# Design review: a nanobody against a PadR family regulator

The starting design was a 124-residue nanobody (VHH), modelled with all three CDR loops against a PadR family transcriptional regulator from Pseudomonadota.

Target sequence: MDYSVDADMSPPLIECLGGVETVGDALSLIAACGEHDTDRVLLQASALPPSFFELSTGFAGEFIQKLVNYRLRVAGVFPPDRAYPERFREYLLEARRGPQFRAFVQRPDALVWLGSV

Starting design: QVQLQESGGGLVQAGGSLRLSCAASGRTFSIRRIGWFRQAPGKEREFVATVNWIFGRTVYADFVKGRFTLSRDNAKNMVYLQMNSLKPEDTAVYYCGAALSLNGRYNPENYNYWGQGTQVTVSS

A model of the two together, with the target as the first chain:
């Protein structure tokens, strides 16, 4: 599991950079939040496995559910210049308004949301 | 809504100990932090210690490190402040506060709900 910590944000930010292979890898991000006294997580699309983007696998639903069960605020950054399956693009439209998991096109917008109260 | 009730205050001689309790009720699933603050007459509310409600990470003010211990019992919605080696300077009304966000550990303005306070008096 590759992640970075931005301790200058309040609360600190955990940014997942790679190493997500199974749904259970969500537990590593949860542990990082506990260690760094935060509940704010950023997921880069490049850090997520192909199964995440194929909704029929159940990966995205289960992975995100584990994170939100620990009451984390989770942003995903999904740039528009990458091809996503059509069902995943539809999922992103719904996720743009999510209260605990929220999808963004650009990292700066995700950071604003993660840093808000 | 979250309701908080402090208890365990009282009069104690310098060098003595007290254990303060903070009982949380209501919509406790919304809590992100429980913190202890204190206020002496004529002074602003001062940070003492706080705990991350979910993960249990504790942070203490420098002036109380080594003397006070904060613990929690999430099954009972309780937070405890064990106060040892008490000094006359520790005399104050002690408040527990609940924050709905992890923003601003030390700032009382970031705590959304407060108890009524419990008096701690340390005689010399």
């Amino acid at each position: 599991m590759d992640y970075s910590v931005d301790a200058d944000m309040s609360p600190p930010l955990i940014e997942c950079l790679g190493g997500v292979e199974t749904v259970g890898d969500a537990l590593s991000l949860i542990a990082a939040c506990g260690e760094h006294d935060t509940d704010r997580v950023l997921l880069q699309a490049s850090a997520l496995p192909p199964s995440f983007f194929e909704l029929s696998t159940g990966f995205a639903g289960e992975f995100i559910q584990k994170l939100v069960n620990y009451r984390l605020r989770v942003a995903g950054v999904f740039p528009p210049d990458r091809a996503y399956p059509e069902r995943f693009r539809e999922y992103l439209l719904e996720a743009r308004r999510g209260p605990q998991f929220r999808a963004f096109v650009q990292r700066p917008d995700a950071l604003v949301w993660l840093g808000s109260v | 809504q979250v309701q908080l009730q402090e208890s365990g205050g009282g009069l104690v001689q310098a060098g003595g100990s007290l254990r303060l309790s903070c009982a949380a009720s209501g919509r406790t699933f919304s809590i992100r932090r429980i913190g202890w603050f204190r206020q002496a007459p004529g002074k602003e509310r001062e940070f003492v210690a706080t705990v991350n409600w979910i993960f249990g990470r504790t942070v203490y003010a420098d002036f109380v490190k080594g003397r006070f211990t904060l613990s929690r019992d999430n099954a009972k919605n309780m937070v405890y402040l064990q106060m040892n080696s008490l000094k006359p300077e520790d005399t104050a009304v002690y408040y527990c506060g609940a924050a709905l966000s992890l923003n601003g550990r030390y700032n009382p303005e970031n705590y959304n709900y407060w108890g009524q306070g419990t008096q701690v008096t340390v005689s010399s």

Numbering is sequential along each chain, and residues belong to the binder unless marked as the target's. Target Asp37 formed salt bridges with Arg33 and Arg105, hydrogen-bonded to Asn52 and lay against Arg57. In CDR1, Arg32 paired with target Asp39 while resting against the like-charged target Arg71, which also met Ile54 and the backbone of Phe29. In CDR2, Phe55 sat among target Ile30, Cys33, Gly34, Tyr70 and Leu72. In CDR3, Leu102 covered target Pro11, Thr38 and Asp39, and Asn103 hydrogen-bonded to the backbone of target Ser10.

All structures and binding outcomes here were computed, and none was tested by experiment.

## CDR1 and the neighbouring hydrophobic patch

With leucine in place of Ile31 and isoleucine in place of Arg33, the binder was predicted to grip the target far worse than the starting design. Ile31 had only grazed target Arg71, whereas Arg33 had paired with target Asp37. The variant had no reliable pose, but losing that charge pair seemed the likelier cause.

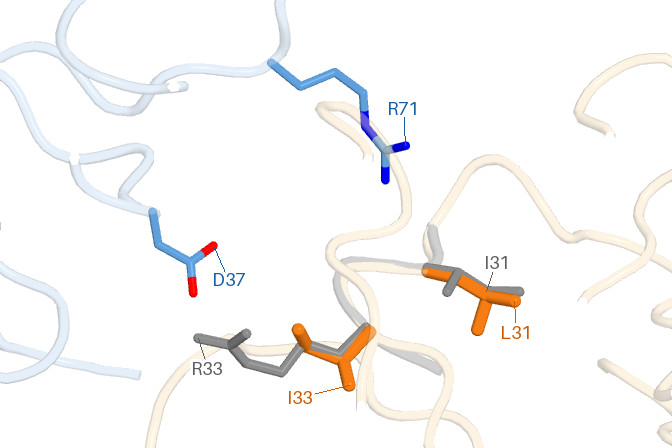
Leucine in place of Ile31 and isoleucine in place of Arg33 near target Asp37 and Arg71, with old side chains gray, new ones orange and target residues blue. Here and below, any dashes link polar atoms that lie close in one sampled model; the text counts only contacts that most of the models share.

Under the next edits, asparagine in place of Ile31 and phenylalanine in place of Arg32, the interface was expected to become much weaker. An aromatic ring could not reproduce the salt bridge to target Asp39, though without a dependable pose neither edit could be singled out.

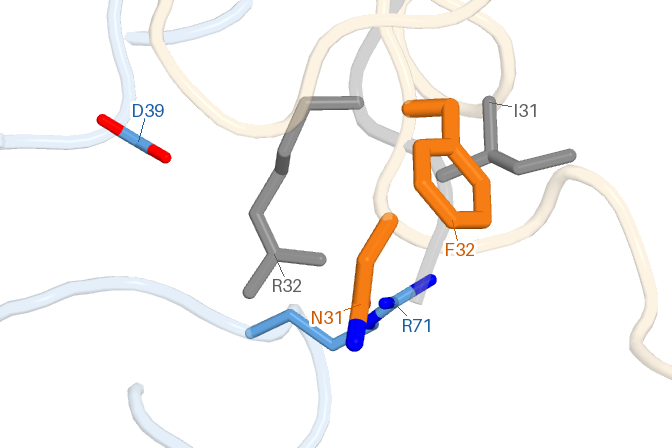
Asparagine in place of Ile31 and phenylalanine in place of Arg32, overlaid on the earlier pose beside target Asp39 and Arg71.

In the variant with tyrosine in place of Phe29, valine in place of Ser30, phenylalanine in place of Ile31 and serine in place of Phe55, the predicted hold was far weaker. No convincing complex emerged. The CDR1 positions had bordered target Arg71, while a small, polar serine would probably have left Phe55's hydrophobic patch uncovered.

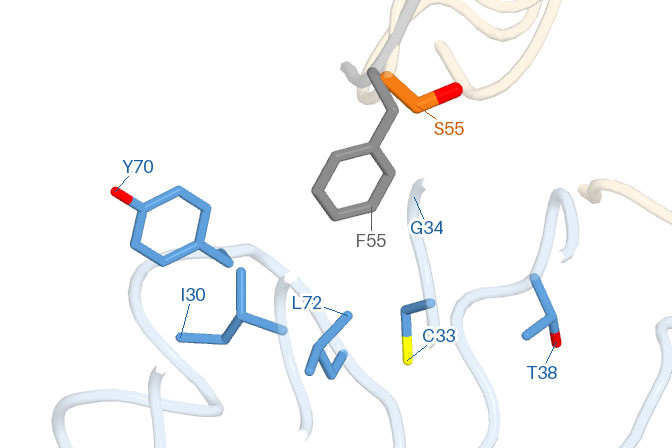
Serine in place of Phe55, overlaid on the earlier pose among target Ile30, Cys33, Gly34, Tyr70 and Leu72.

## The target loops around Ser10 and Asp37

With lysine in place of Arg57 and glutamine in place of Asn103, the modelled interface was plausibly more stable. Lys57 lay against target Asp37 as arginine had. Gln103 kept the bond to target Ser10's backbone, added one to target Gly115's backbone, and nestled against target Ser10, Pro11 and Val117. Glutamine's extra methylene may explain the gain, although the edits were not separated. Both were carried forward in the best design so far.

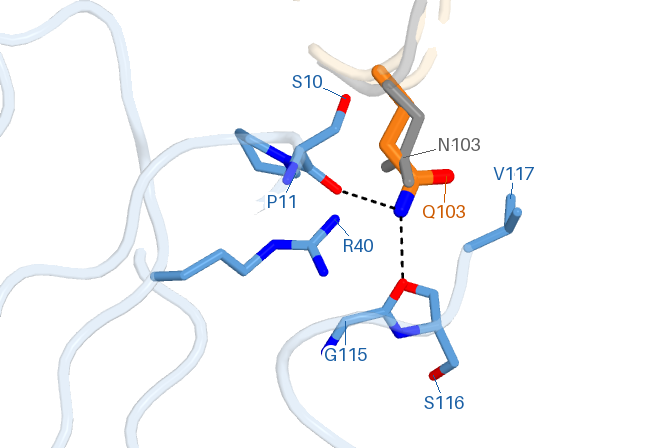
Glutamine in place of Asn103 beside target Ser10, Pro11, Gly115 and Val117.

Against that design, a trial of arginine in place of Lys57, phenylalanine in place of Leu102, asparagine in place of Gln103 and proline in place of Arg105 was predicted to bind far worse. It undid the previous edits, put a bulkier side chain by target Pro11 and removed a salt bridge to target Asp37. No trustworthy pose showed which change mattered.

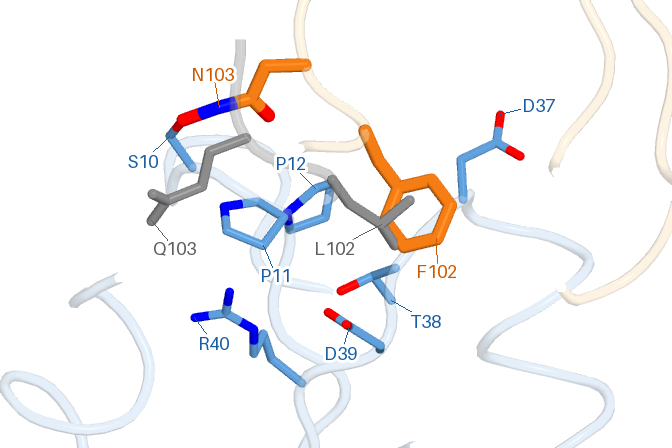
Phenylalanine in place of Leu102 and asparagine in place of Gln103 near target Ser10, Pro11, Thr38 and Asp39.

With lysine in place of Arg33, leucine in place of Ile54, glutamine in place of Val59 and lysine in place of Arg105, the computed grip was much poorer. The binder could not be placed reliably. Ile54 and Val59 had only brushed the target, while both arginines had paired with target Asp37, so preserving charge alone was apparently insufficient.

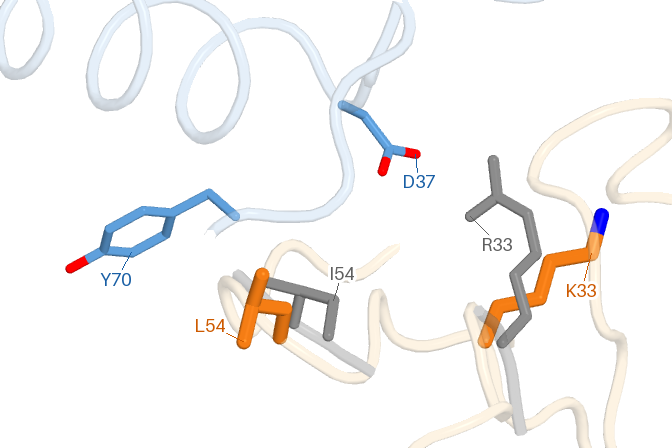
Leucine in place of Ile54 and lysine in place of Arg33 near target Asp37 and Tyr70.

Under histidine in place of Arg32, aspartate in place of Ser101, histidine in place of Gln103 and lysine in place of Arg105, predicted binding became neither stronger nor weaker. His32 lost the salt bridge to target Asp39 but hydrogen-bonded to target Arg71, as did Ile31's backbone. Asp101 turned a glancing contact with target Arg40 into a salt bridge and met target Val117. His103 lost the bond to target Gly115, while Lys105 still paired with target Asp37. Gains and losses perhaps cancelled, and the edits were not kept.

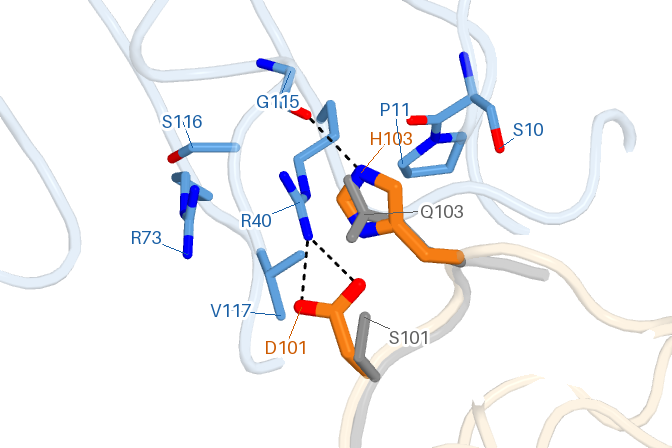
Histidine in place of Gln103 and aspartate in place of Ser101 near target Ser10, Arg40, Gly115 and Val117.

## CDR2 and the target helices

In the variant with lysine in place of both Ile54 and Phe55, the hold was predicted to be far weaker. Ile54 had skimmed target Tyr70, and Phe55 had covered the largely nonpolar patch there. No credible pose formed, possibly because burying a charge on that surface is costly.

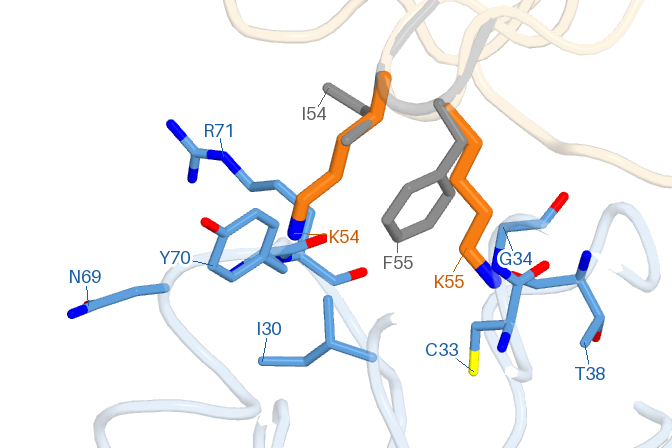
Lysine in place of Ile54 and Phe55, overlaid on the earlier pose near target Ile30, Cys33, Tyr70 and Arg71.

After a trial of arginine in place of Asn52 and leucine in place of Phe55, the modelled interface was plausibly much less stable. Its geometry was uncertain. Arginine may have crowded the spot where the short asparagine bonded to target Asp37, and leucine offered less surface than the ring.

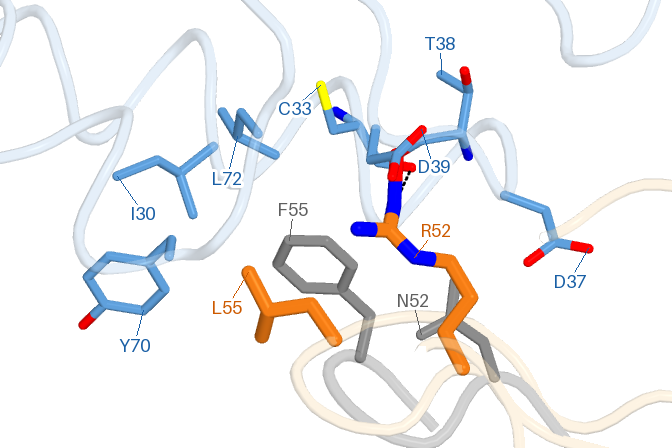
Leucine in place of Phe55 and arginine in place of Asn52 near target Ile30, Cys33, Asp37 and Tyr70.

## The surface around target Asp39 and Arg71

Compared with the best design so far, tyrosine in place of Phe29 and lysine in place of Leu102 gave far worse predicted binding. Phe29 had scarcely reached target Arg71, while Leu102 had fitted against target Pro11, Thr38 and Asp39. Lysine may have spoiled that fit despite the nearby acid, but no reliable pose confirmed this.

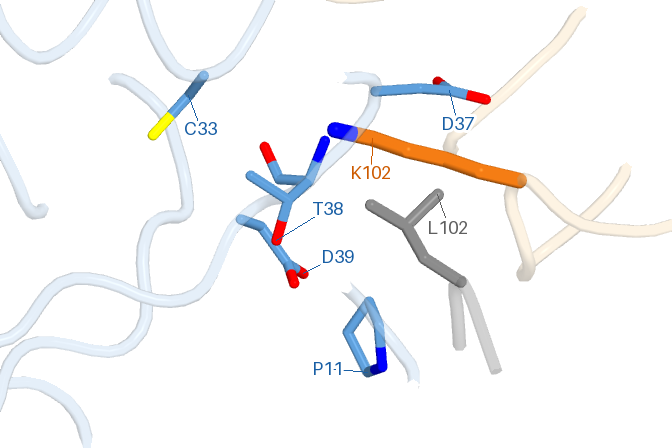
Lysine in place of Leu102 near target Pro11, Asp37, Thr38 and Asp39.

With alanine in place of Phe29, glutamate in place of Arg32, tyrosine in place of Phe55 and valine in place of Leu102, the binder was expected to grip far worse. Its placement was unresolved. Glutamate could have repelled target Asp39, tyrosine brought a hydroxyl to the hydrophobic patch, and valine had less reach toward target Pro11.

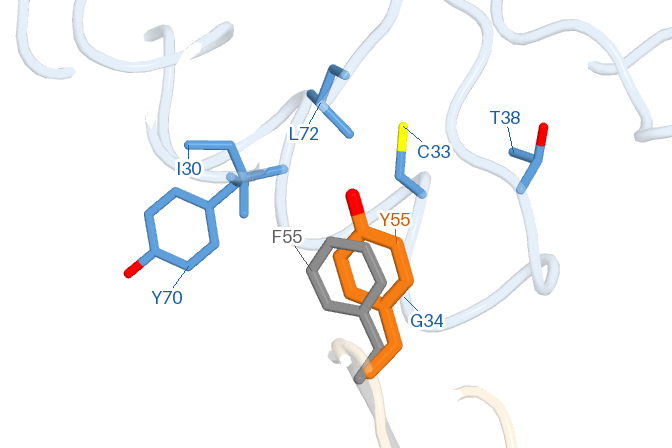
Tyrosine in place of Phe55, overlaid on the earlier pose among target Ile30, Cys33, Tyr70 and Leu72.

Under serine in place of both Arg32 and Asn52, methionine in place of Leu102 and lysine in place of Arg105, the predicted interface became weaker. The short serines lost the salt bridge to target Asp39 and the hydrogen bond to target Asp37, and Phe55 lost contact with target Ile30 and Tyr70. Met102 kept leucine's contacts and reached target Asp37, with which Lys105 still paired. New backbone bonds from Ser30 and Ile31 to target Arg71 apparently did not compensate.

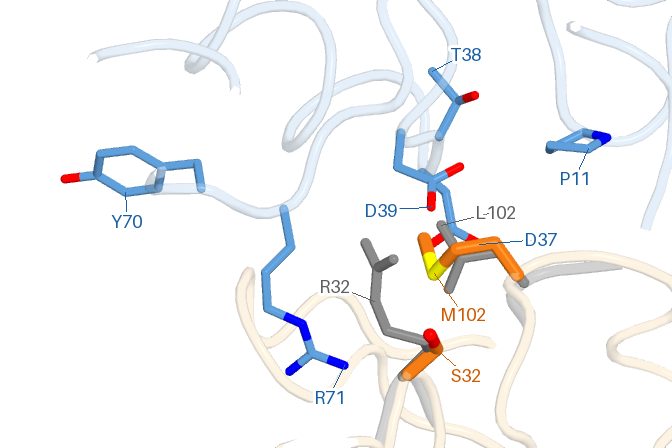
Methionine in place of Leu102 and serine in place of Arg32 near target Pro11, Asp37, Asp39 and Arg71.

## Target Asp37 and the surrounding binder loops

In the variant with proline in place of Arg33 and valine in place of Leu102, the computed hold was much weaker. Proline removed a partner of target Asp37 and could have distorted CDR1, while valine shortened the side chain facing target Pro11. No dependable pose distinguished these explanations.

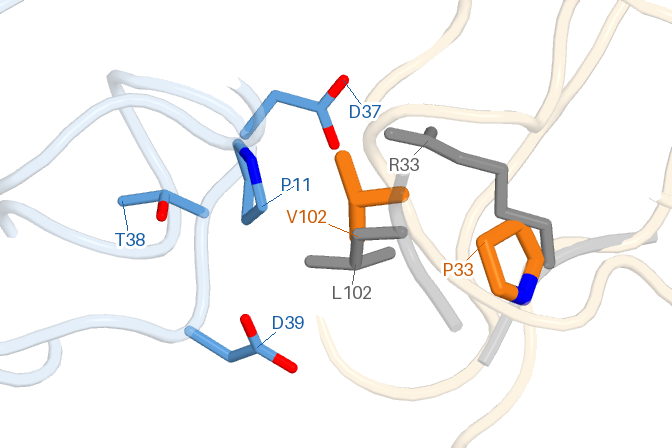
Valine in place of Leu102 and proline in place of Arg33, overlaid on the earlier pose near target Pro11, Asp37 and Asp39.

With tyrosine in place of Phe29, glutamate in place of Arg32, tyrosine in place of Lys57 and lysine in place of Val59, the modelled interface was plausibly far less stable. No clear binding position emerged. Charge reversal opposite target Asp39 was again a suspect, as was a bulky ring where Lys57 had met target Asp37.

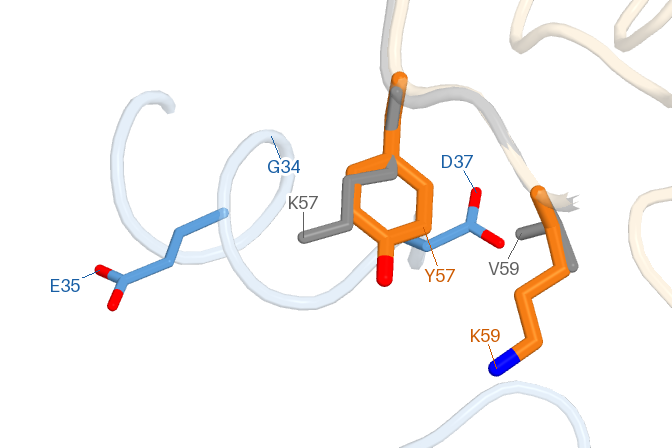
Tyrosine in place of Lys57 and lysine in place of Val59, overlaid on the earlier pose near target Gly34, Glu35 and Asp37.

Against the best design so far, threonine in place of Gly104, proline in place of Arg105, glycine in place of Tyr106 and glutamate in place of Pro108 gave better predicted binding. Pro105 gave up the salt bridge to target Asp37, position 104 still only grazed target Ser10, and positions 106 and 108 remained without lasting contact. Gln103, however, gained a hydrogen bond to target Ser10. The contacts explained little, though a reshaped CDR3 may have presented Gln103 better. All four edits were carried forward.

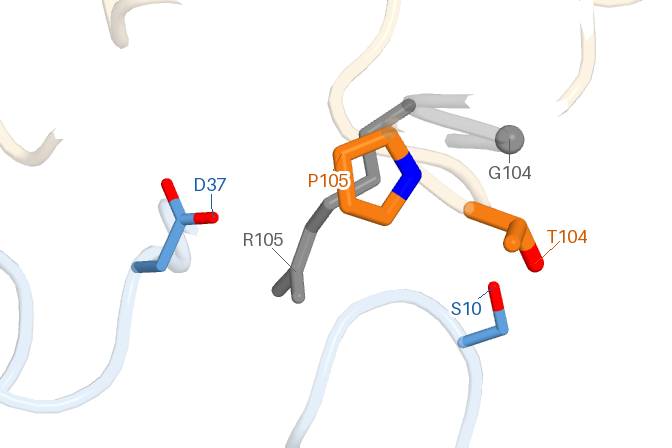
Threonine in place of Gly104 and proline in place of Arg105 near target Ser10 and Asp37.

With aspartate in place of Ser30 and glycine in place of Arg33, this updated binder was predicted to grip far worse. Ser30 had hardly touched target Arg71, but Arg33 had supplied the remaining salt bridge to target Asp37. Its loss was the likelier cause, although the variant had no reliable pose.

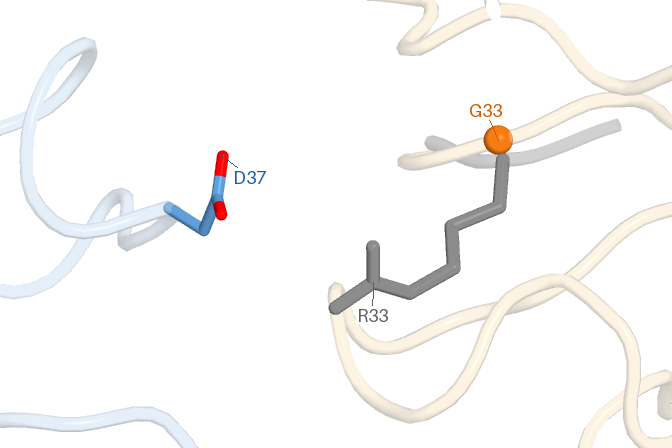
Glycine in place of Arg33 beside target Asp37.

## The interface as a whole

The best design overall carried Lys57, Gln103, Thr104, Pro105, Gly106 and Glu108. It was predicted to bind far better than the start, with moderate confidence in its interface.

Final design: QVQLQESGGGLVQAGGSLRLSCAASGRTFSIRRIGWFRQAPGKEREFVATVNWIFGKTVYADFVKGRFTLSRDNAKNMVYLQMNSLKPEDTAVYYCGAALSLQTPGNEENYNYWGQGTQVTVSS

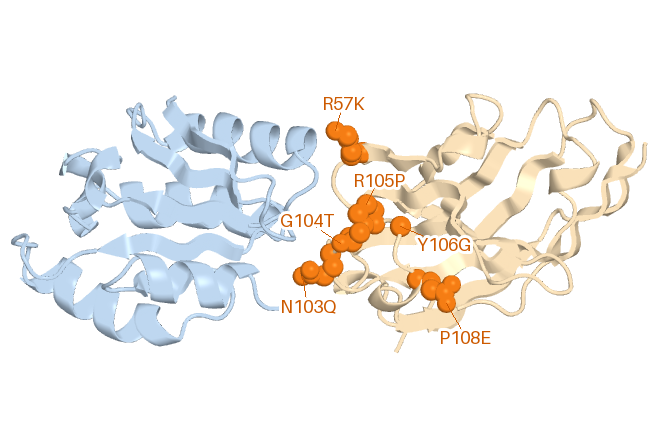
The final complex, with the target pale blue, the binder pale orange and side chains that differ from the start as orange spheres.

The predictions favored a core of Arg33 and Asn52 engaging target Asp37, a nonpolar aromatic Phe55 on the helical patch, and an aliphatic Leu102 beside target Pro11. Every trial that altered one of these fared worse, although each included other edits. Arg32 suited target Asp39, with histidine tolerated in one combination, and the CDR1 backbone bonded to target Arg71.

The predicted gains lay around that core. They came with Lys57, which finally also bonded to target Glu35's backbone, the longer amide of Gln103 at target Ser10, and a remodelled CDR3 that did without Arg105's salt bridge. The predictions argued against replacing Arg33 even with lysine, putting an acid at position 32, making position 55 smaller or more polar, or placing a charged, aromatic or shorter side chain at position 102.